Engineer: This site on a bacterial glycosyl transferase family 1 domain-containing protein mixes aromatic and aliphatic side chains with charged groups and loop backbone. A binder has to cover the greasy parts without leaving polar groups buried and unpaired.

The target sequence is: MKKPYFLYVGNAYPHKNLQRAAEAALAARQTLFIASSRNIFTERLEKMIRELRAQDYVKLLGFVPDDKLAALYRNAIAFVCPSTYEGFGLPGLEAMAAGTLVLASNIPVFKEIYQDHALYFNPYDFSAIAAAMKDALEMSPSTRTVHIKAAQKFVRRYSWSQMAKQTLKVYNEA

The starting design, a 77-residue minibinder, is: SNGKKYLPKDKAARMELLMLFFQSGMLKVALANKKLSGKKRKQAEKNLKKVKKLIEKFRKKHDLTPEQLYDIREFMV

How does it meet that surface?

Analyst: All structures and binding outcomes here are computational estimates, and none has been measured. Binder helix 1 lays Leu18 and Phe22 against a hydrophobic patch around target Leu93 and Tyr158. Helix 2 touches target Met163, and the end of helix 3 meets the target loop running from Tyr85 to Phe88. This is our first working design.

Engineer: What does Leu18Ile/Gln43Asn do?

Analyst: The mutant is expected to be a much weaker binder, so the starting design stays. Binder Leu18 nestles among target Phe88, Leu90, Leu93, Ile113 and Tyr158, while Gln43 on helix 2 only grazes target Gln166. The mutant has no reliable pose. Isoleucine branches closer to the backbone and may fit this patch badly, but the two mutations are not separated.

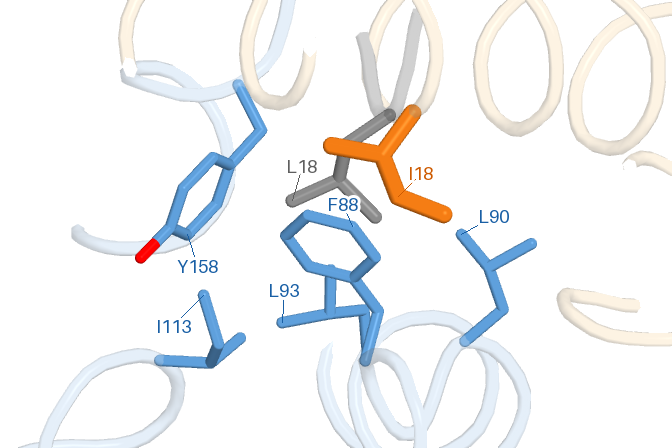
Leu18Ile overlaid on the earlier pose, with the old side chain gray, the new one orange, and target Phe88, Leu90, Leu93, Ile113 and Tyr158 blue. Dashes in these pictures mark polar contacts in a single prediction; the discussion ignores those that don't recur across predictions.

Engineer: What about Met76Tyr, at the end of helix 3?

Analyst: It outperforms the starting design in silico and becomes the working design. Methionine touches target Phe88 and makes backbone hydrogen bonds to target Gly89 and Leu90. Tyrosine instead lies along target Tyr85, Glu86, Gly87 and Phe88, suggesting that a broad, flat ring suits this loop. Binder Leu17 and Phe21 also join the cluster around target Phe88, as binder Arg14 leaves it.

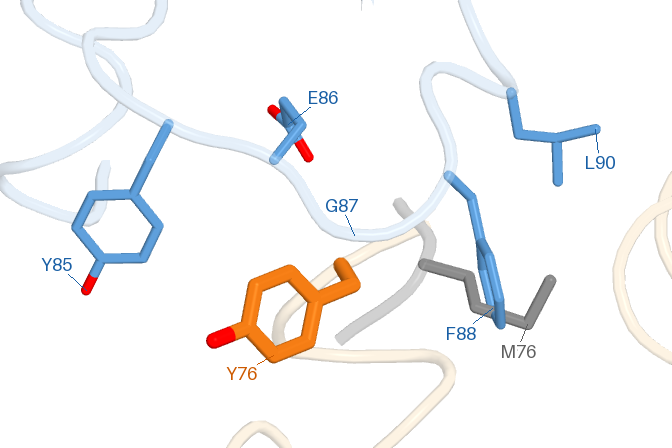
Met76Tyr beside target Tyr85, Glu86, Gly87, Phe88 and Leu90.

Engineer: How does Met19Arg/Val29Arg fare on helix 1?

Analyst: The predicted effect is neutral, and neither mutation is kept. Binder Arg19 leans on target Tyr158 as methionine does. Binder Val29 touches target Asp66 and Tyr171, whereas Arg29 forms salt bridges with target Asp66 and Glu94. The cost of stripping water from these charges may cancel the benefit of pairing them.

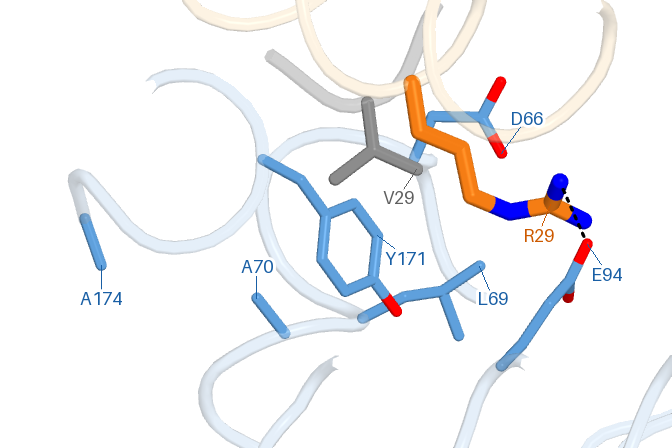
Val29Arg with target Asp66, Leu69, Glu94 and Tyr171.

Engineer: And Met26Glu/Leu54Phe?

Analyst: That pair is computed to be unfavorable and is dropped. Met26 on binder helix 1 contacts target Thr167, Leu168 and Tyr171, and glutamate retains only the tyrosine. On helix 2, Leu54 brushes target Trp160, while phenylalanine finds no consistent partner. Either a charge in largely nonpolar surroundings or the bulkier ring could be responsible.

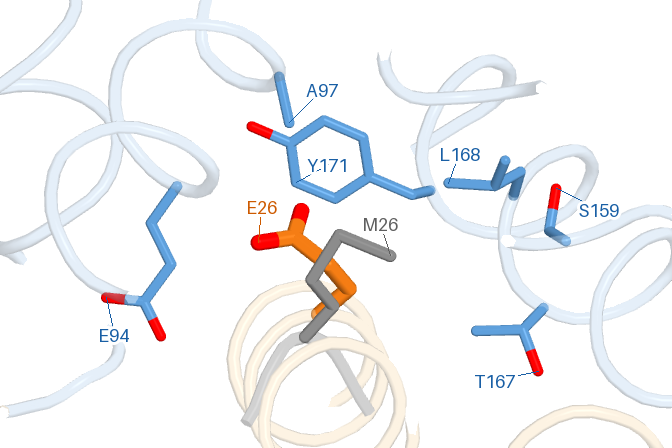
Met26Glu near target Glu94, Thr167, Leu168 and Tyr171.

Engineer: What happens with Ala32Val/Ile72Met?

Analyst: It underperforms severely in silico, so the working design stands. Ala32 on binder helix 1 sits against target Asp66 and Asp67, and Ile72 on helix 3 against target Phe88. The mutant cannot be placed with confidence. Valine might crowd the aspartates, or flexible methionine might support the ring less well, but there are no new contacts to decide by.

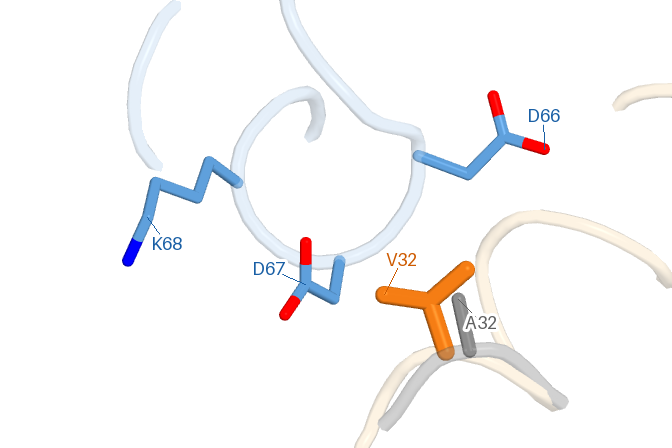
Ala32Val overlaid on the earlier pose, with target Asp66, Asp67 and Lys68.

Engineer: How about Asn33Asp/Tyr76Met?

Analyst: The predicted effect is strongly negative, and Tyr76 stays. Binder Asn33, in a loop, hydrogen bonds to the backbone of target Glu173. Aspartate, which lacks the amide donor, holds no lasting contact. Of tyrosine's partners, methionine keeps only target Phe88. The pose shifts, and binder Leu17 and Phe21 leave that ring. Undoing the earlier gain probably explains part of the loss, and Asn33Asp may add to it.

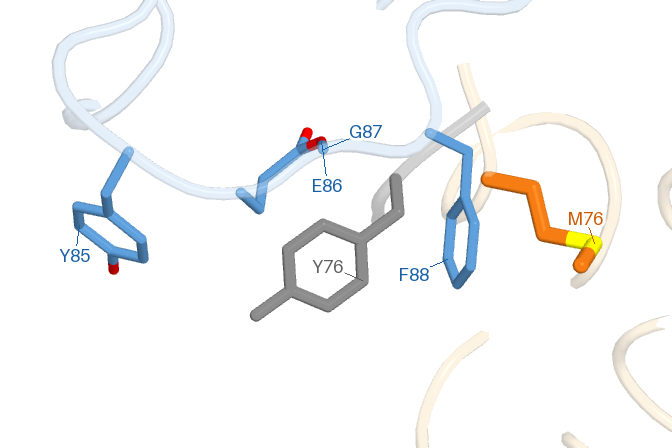
Tyr76Met against target Tyr85, Glu86, Gly87 and Phe88.

Engineer: What does Leu18Lys do alone?

Analyst: It is computed to be highly unfavorable, and leucine is retained. No trustworthy pose emerges. Leucine's neighbours include target Phe88, Leu90, Leu93 and Ile113, so lysine would probably bury a charge among side chains that cannot compensate for it.

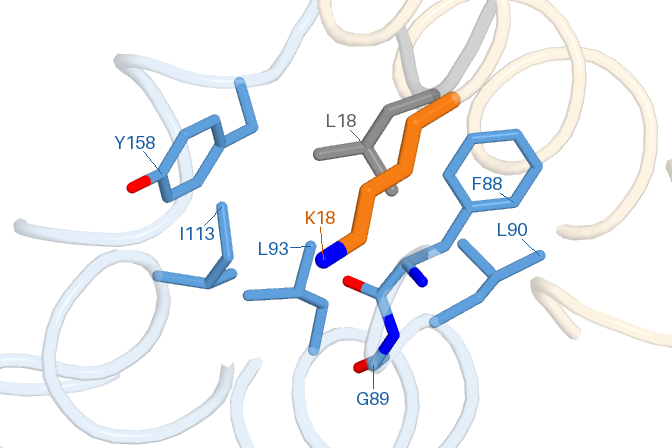
Leu18Lys overlaid on the earlier pose, among target Phe88, Leu90, Leu93, Ile113 and Tyr158.

Engineer: Where does Lys50Arg/Phe75Gln land?

Analyst: It performs about the same in silico and is not adopted. Either basic residue at position 50 on helix 2 rests against target Trp160. On helix 3, glutamine gives up phenylalanine's packing with target Tyr13, His15 and Tyr85 but preserves the backbone hydrogen bond to His15. Binder Tyr76 gains a backbone bond with target Phe88. The ring at 75 may be dispensable, or its loss may be offset.

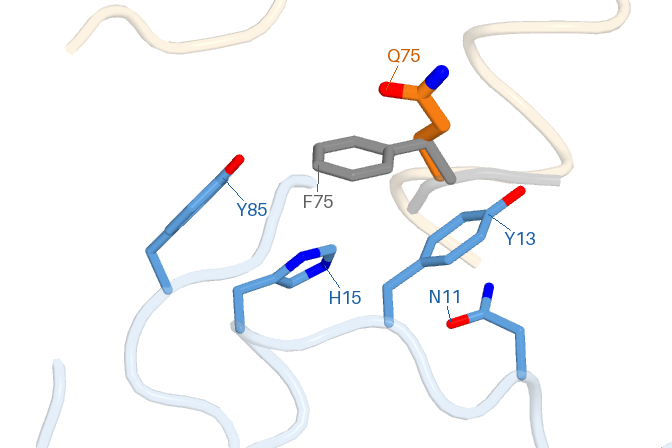
Phe75Gln with target Asn11, Tyr13, His15 and Tyr85.

Engineer: And Gln23Ile, on helix 1?

Analyst: A far weaker binder is expected, so glutamine remains. In the working design it hydrogen bonds to target Thr167 and the backbone of target Trp160, while lying against target Met163. Isoleucine's side chain can make neither bond. That is a plausible cause, although the mutant's placement is too uncertain to confirm it.

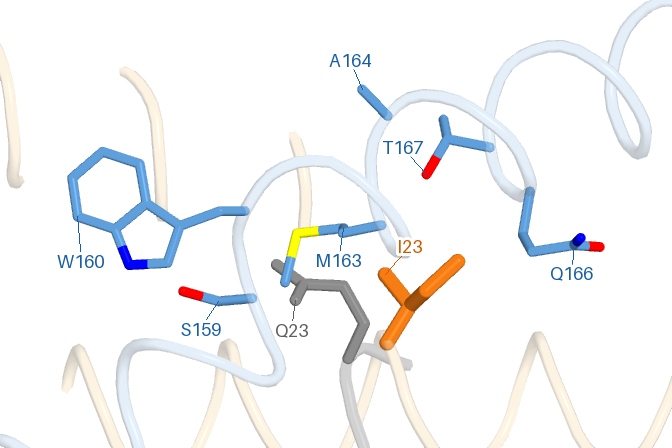
Gln23Ile near target Ser159, Trp160, Met163 and Thr167.

Engineer: What is the outcome for Met26Gln?

Analyst: It is computed to be neutral, and methionine stays. Glutamine loses the contacts with target Thr167, Leu168 and Tyr171 and only skims target Glu94 and Ala97. Methionine's packing therefore seems inessential. The Met26Glu/Leu54Phe penalty more likely reflects the charge or the mutation at 54.

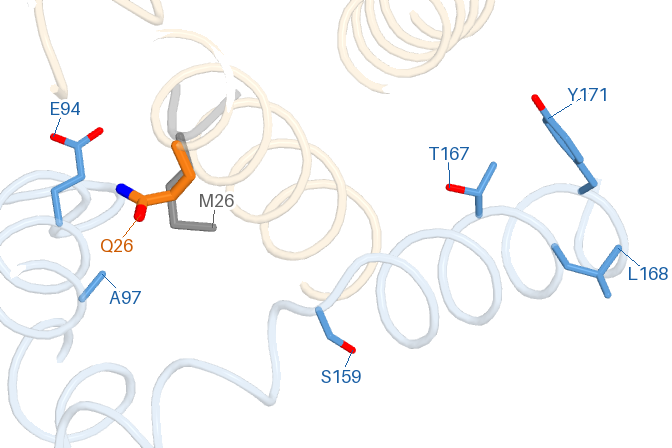
Met26Gln with target Glu94, Ala97, Thr167, Leu168 and Tyr171.

Engineer: What about Phe21Trp/Lys28Arg, both on helix 1?

Analyst: This mutant is expected to be a stronger binder, and both mutations join Tyr76 in the working design. Binder Phe21 contacts target Phe88 and Leu90, while tryptophan contacts just Phe88. Binder Lys28 hardly reaches target Asp66, but arginine settles against it and forms a salt bridge. The backbone of binder Tyr76 also gains a hydrogen bond to target Lys16. The larger ring, the charge pair or both could account for the gain.

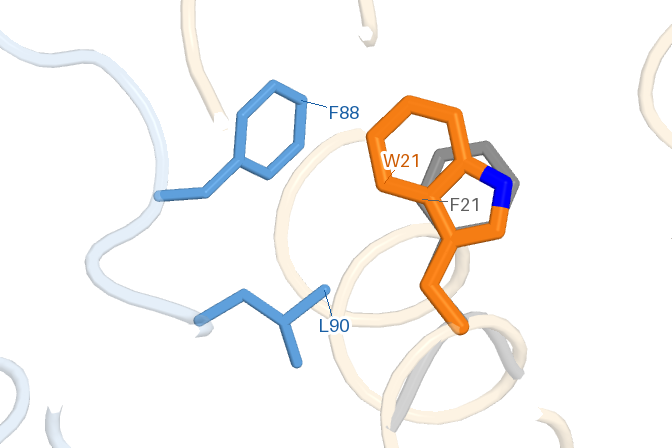
Phe21Trp beside target Phe88 and Leu90.

Engineer: How does Phe22Val/Tyr76His compare?

Analyst: It underperforms by a wide margin in silico and is discarded. Binder Phe22 spans target Leu90, Leu93, Glu94, Ala97, Val155 and Tyr158, whereas valine reaches only the leucines. Histidine at 76 stays on the target loop and bonds to the Gly87 backbone, but loses target Glu86 and Lys16. An underfilled pocket at 22 is a reasonable explanation, though histidine may contribute.

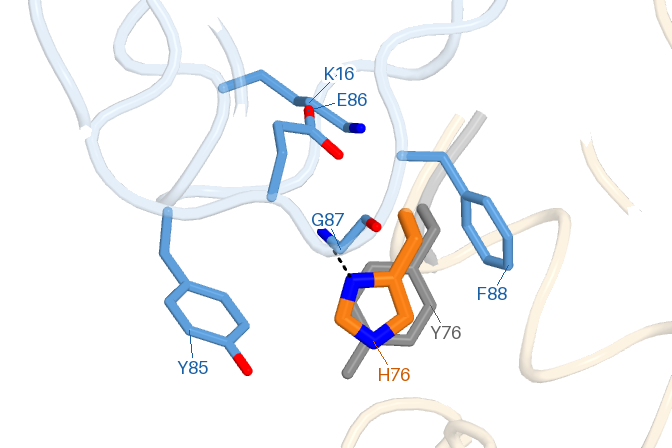
Tyr76His with target Lys16, Tyr85, Glu86, Gly87 and Phe88.

Engineer: What does Val29Arg do by itself?

Analyst: Little change is predicted, so valine stays. It now sits at the fringe of target Asp66, Leu69 and Ala70. Arginine contacts that alanine and forms a salt bridge with target Glu94. As in the earlier double mutant, an added charge pair here brings no clear computed benefit.

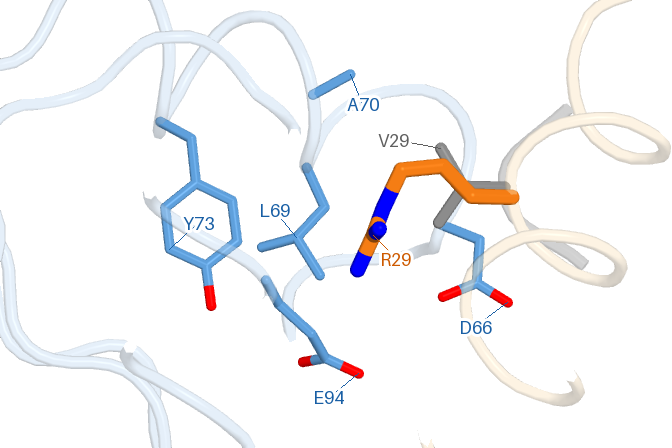
Val29Arg near target Asp66, Leu69, Ala70 and Glu94.

Engineer: And Lys4Ile, in the binder's N-terminal loop?

Analyst: It matches the working design in silico and is not carried forward. Lysine lies against target Tyr85, while isoleucine has no stable contact. Elsewhere, binder Arg14 meets target Phe88, and the backbone bond to target Lys16 passes from binder Tyr76 to Val77. The lysine contact appears to be peripheral.

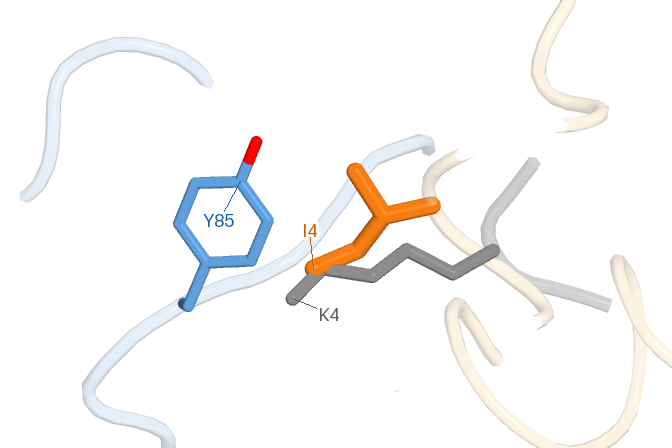
Lys4Ile with target Tyr85.

Engineer: What happens with Leu18Trp?

Analyst: Its predicted effect is large and negative, so it is set aside. Tryptophan keeps target Phe88 and Leu90 but loses leucine's contacts with target Leu93 and Ile113. The binder shifts, taking its Leu7 and Leu17 off target Phe88, and new contacts elsewhere do not make up the loss. The indole is probably too big for this pocket, so hydrophobicity alone seems insufficient.

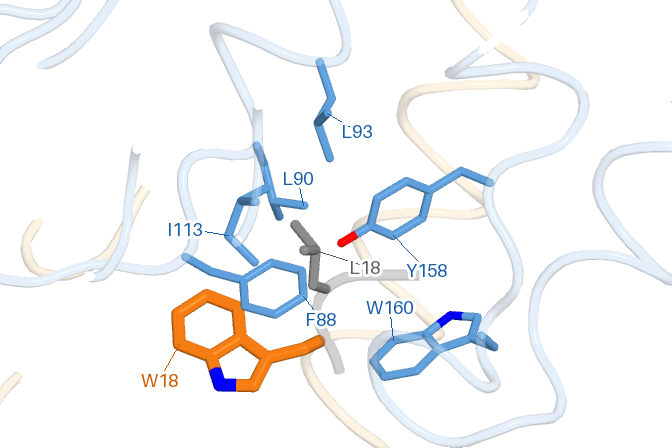
Leu18Trp among target Phe88, Leu90, Leu93, Ile113, Tyr158 and Trp160.

Engineer: How about Leu18Ile/Leu54Pro?

Analyst: The pair is computed to be very unfavorable, and both leucines stay. In a shifted pose, binder residue 18 leaves its pocket and merely grazes target Thr167, while residue 54 loses target Trp160. Hydrogen bonds from binder Gln23 to target Trp160 and binder Phe75 to target His15 also disappear. Proline may disrupt helix 2, so isoleucine's share is unresolved, although both mutants containing it fare poorly.

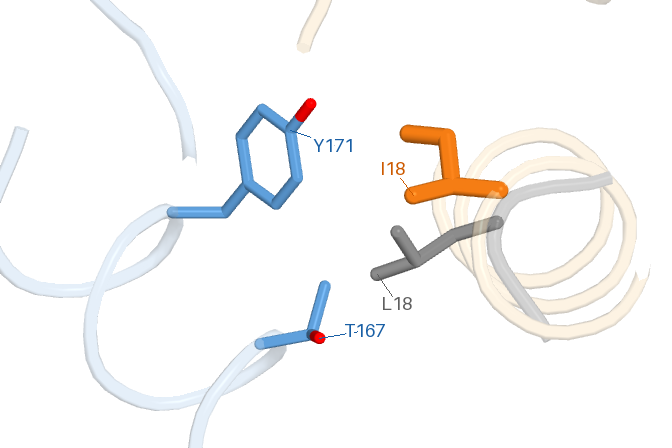
Leu18Ile with the old binder overlaid on the new pose, near target Thr167 and Tyr171.

Engineer: What does Val29Lys give?

Analyst: The mutant is expected to bind about as well, leaving the working design unchanged. Lysine replaces valine's glancing contacts with packing against target Asp66 and Tyr171 and a salt bridge to target Glu94. As with arginine, desolvating and ordering a long side chain may use up whatever the bridge provides.

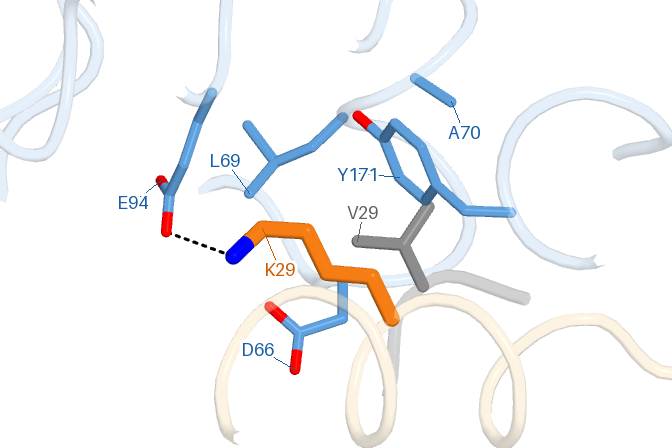
Val29Lys with target Asp66, Leu69, Ala70, Glu94 and Tyr171.

Engineer: And Leu7Pro, in the loop before helix 1?

Analyst: The computed effect is neutral, and leucine is kept. Both residues touch target Phe88. Binder Tyr76 loses target Glu86 but gains a backbone bond with target Gly87, and binder Val77 takes over the bond to target Lys16. The loop seems to accommodate proline, with the small rearrangements balancing out.

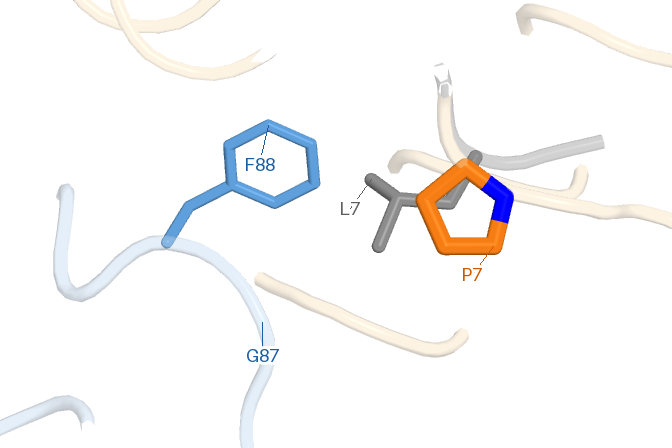
Leu7Pro beside target Gly87 and Phe88.

Engineer: Which design is best overall?

Analyst: The one carrying Phe21Trp/Lys28Arg/Met76Tyr. It is expected to be a much stronger binder than the starting design, and its interface is predicted with confidence.

Its sequence is: SNGKKYLPKDKAARMELLMLWFQSGMLRVALANKKLSGKKRKQAEKNLKKVKKLIEKFRKKHDLTPEQLYDIREFYV

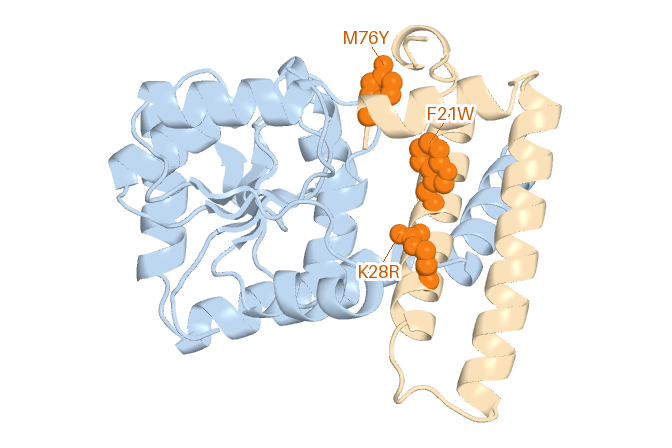
The whole final complex, with the target pale blue, the binder pale orange and the side chains that differ from the start as orange spheres.

Engineer: So what does this target want from a binder?

Analyst: The predictions favor a closely fitted hydrophobic centre on helix 1, with leucine at 18 and probably a large ring at 22 filling the patch around target Leu90 and Leu93. Beside it they favor glutamine at 23, able to hydrogen bond to the target backbone. Tyrosine at 76 covers the target's Tyr85 to Phe88 loop. Tryptophan at 21 against target Phe88 and arginine at 28 against target Asp66 are favored as a pair.

Binder positions 4, 7, 19, 29, 50 and 75 tolerate the substitutions tried, as 26 tolerates glutamine, and extra salt bridges from 29 offer no predicted advantage. The predictions argue against charge or extra bulk at 18 and against trading the amide at 23 for a branched hydrocarbon. Less certainly, because the evidence comes from paired mutations, they also discourage shrinking 22, placing acids at 26 or 33, putting proline into helix 2, and combining valine at 32 with methionine at 72.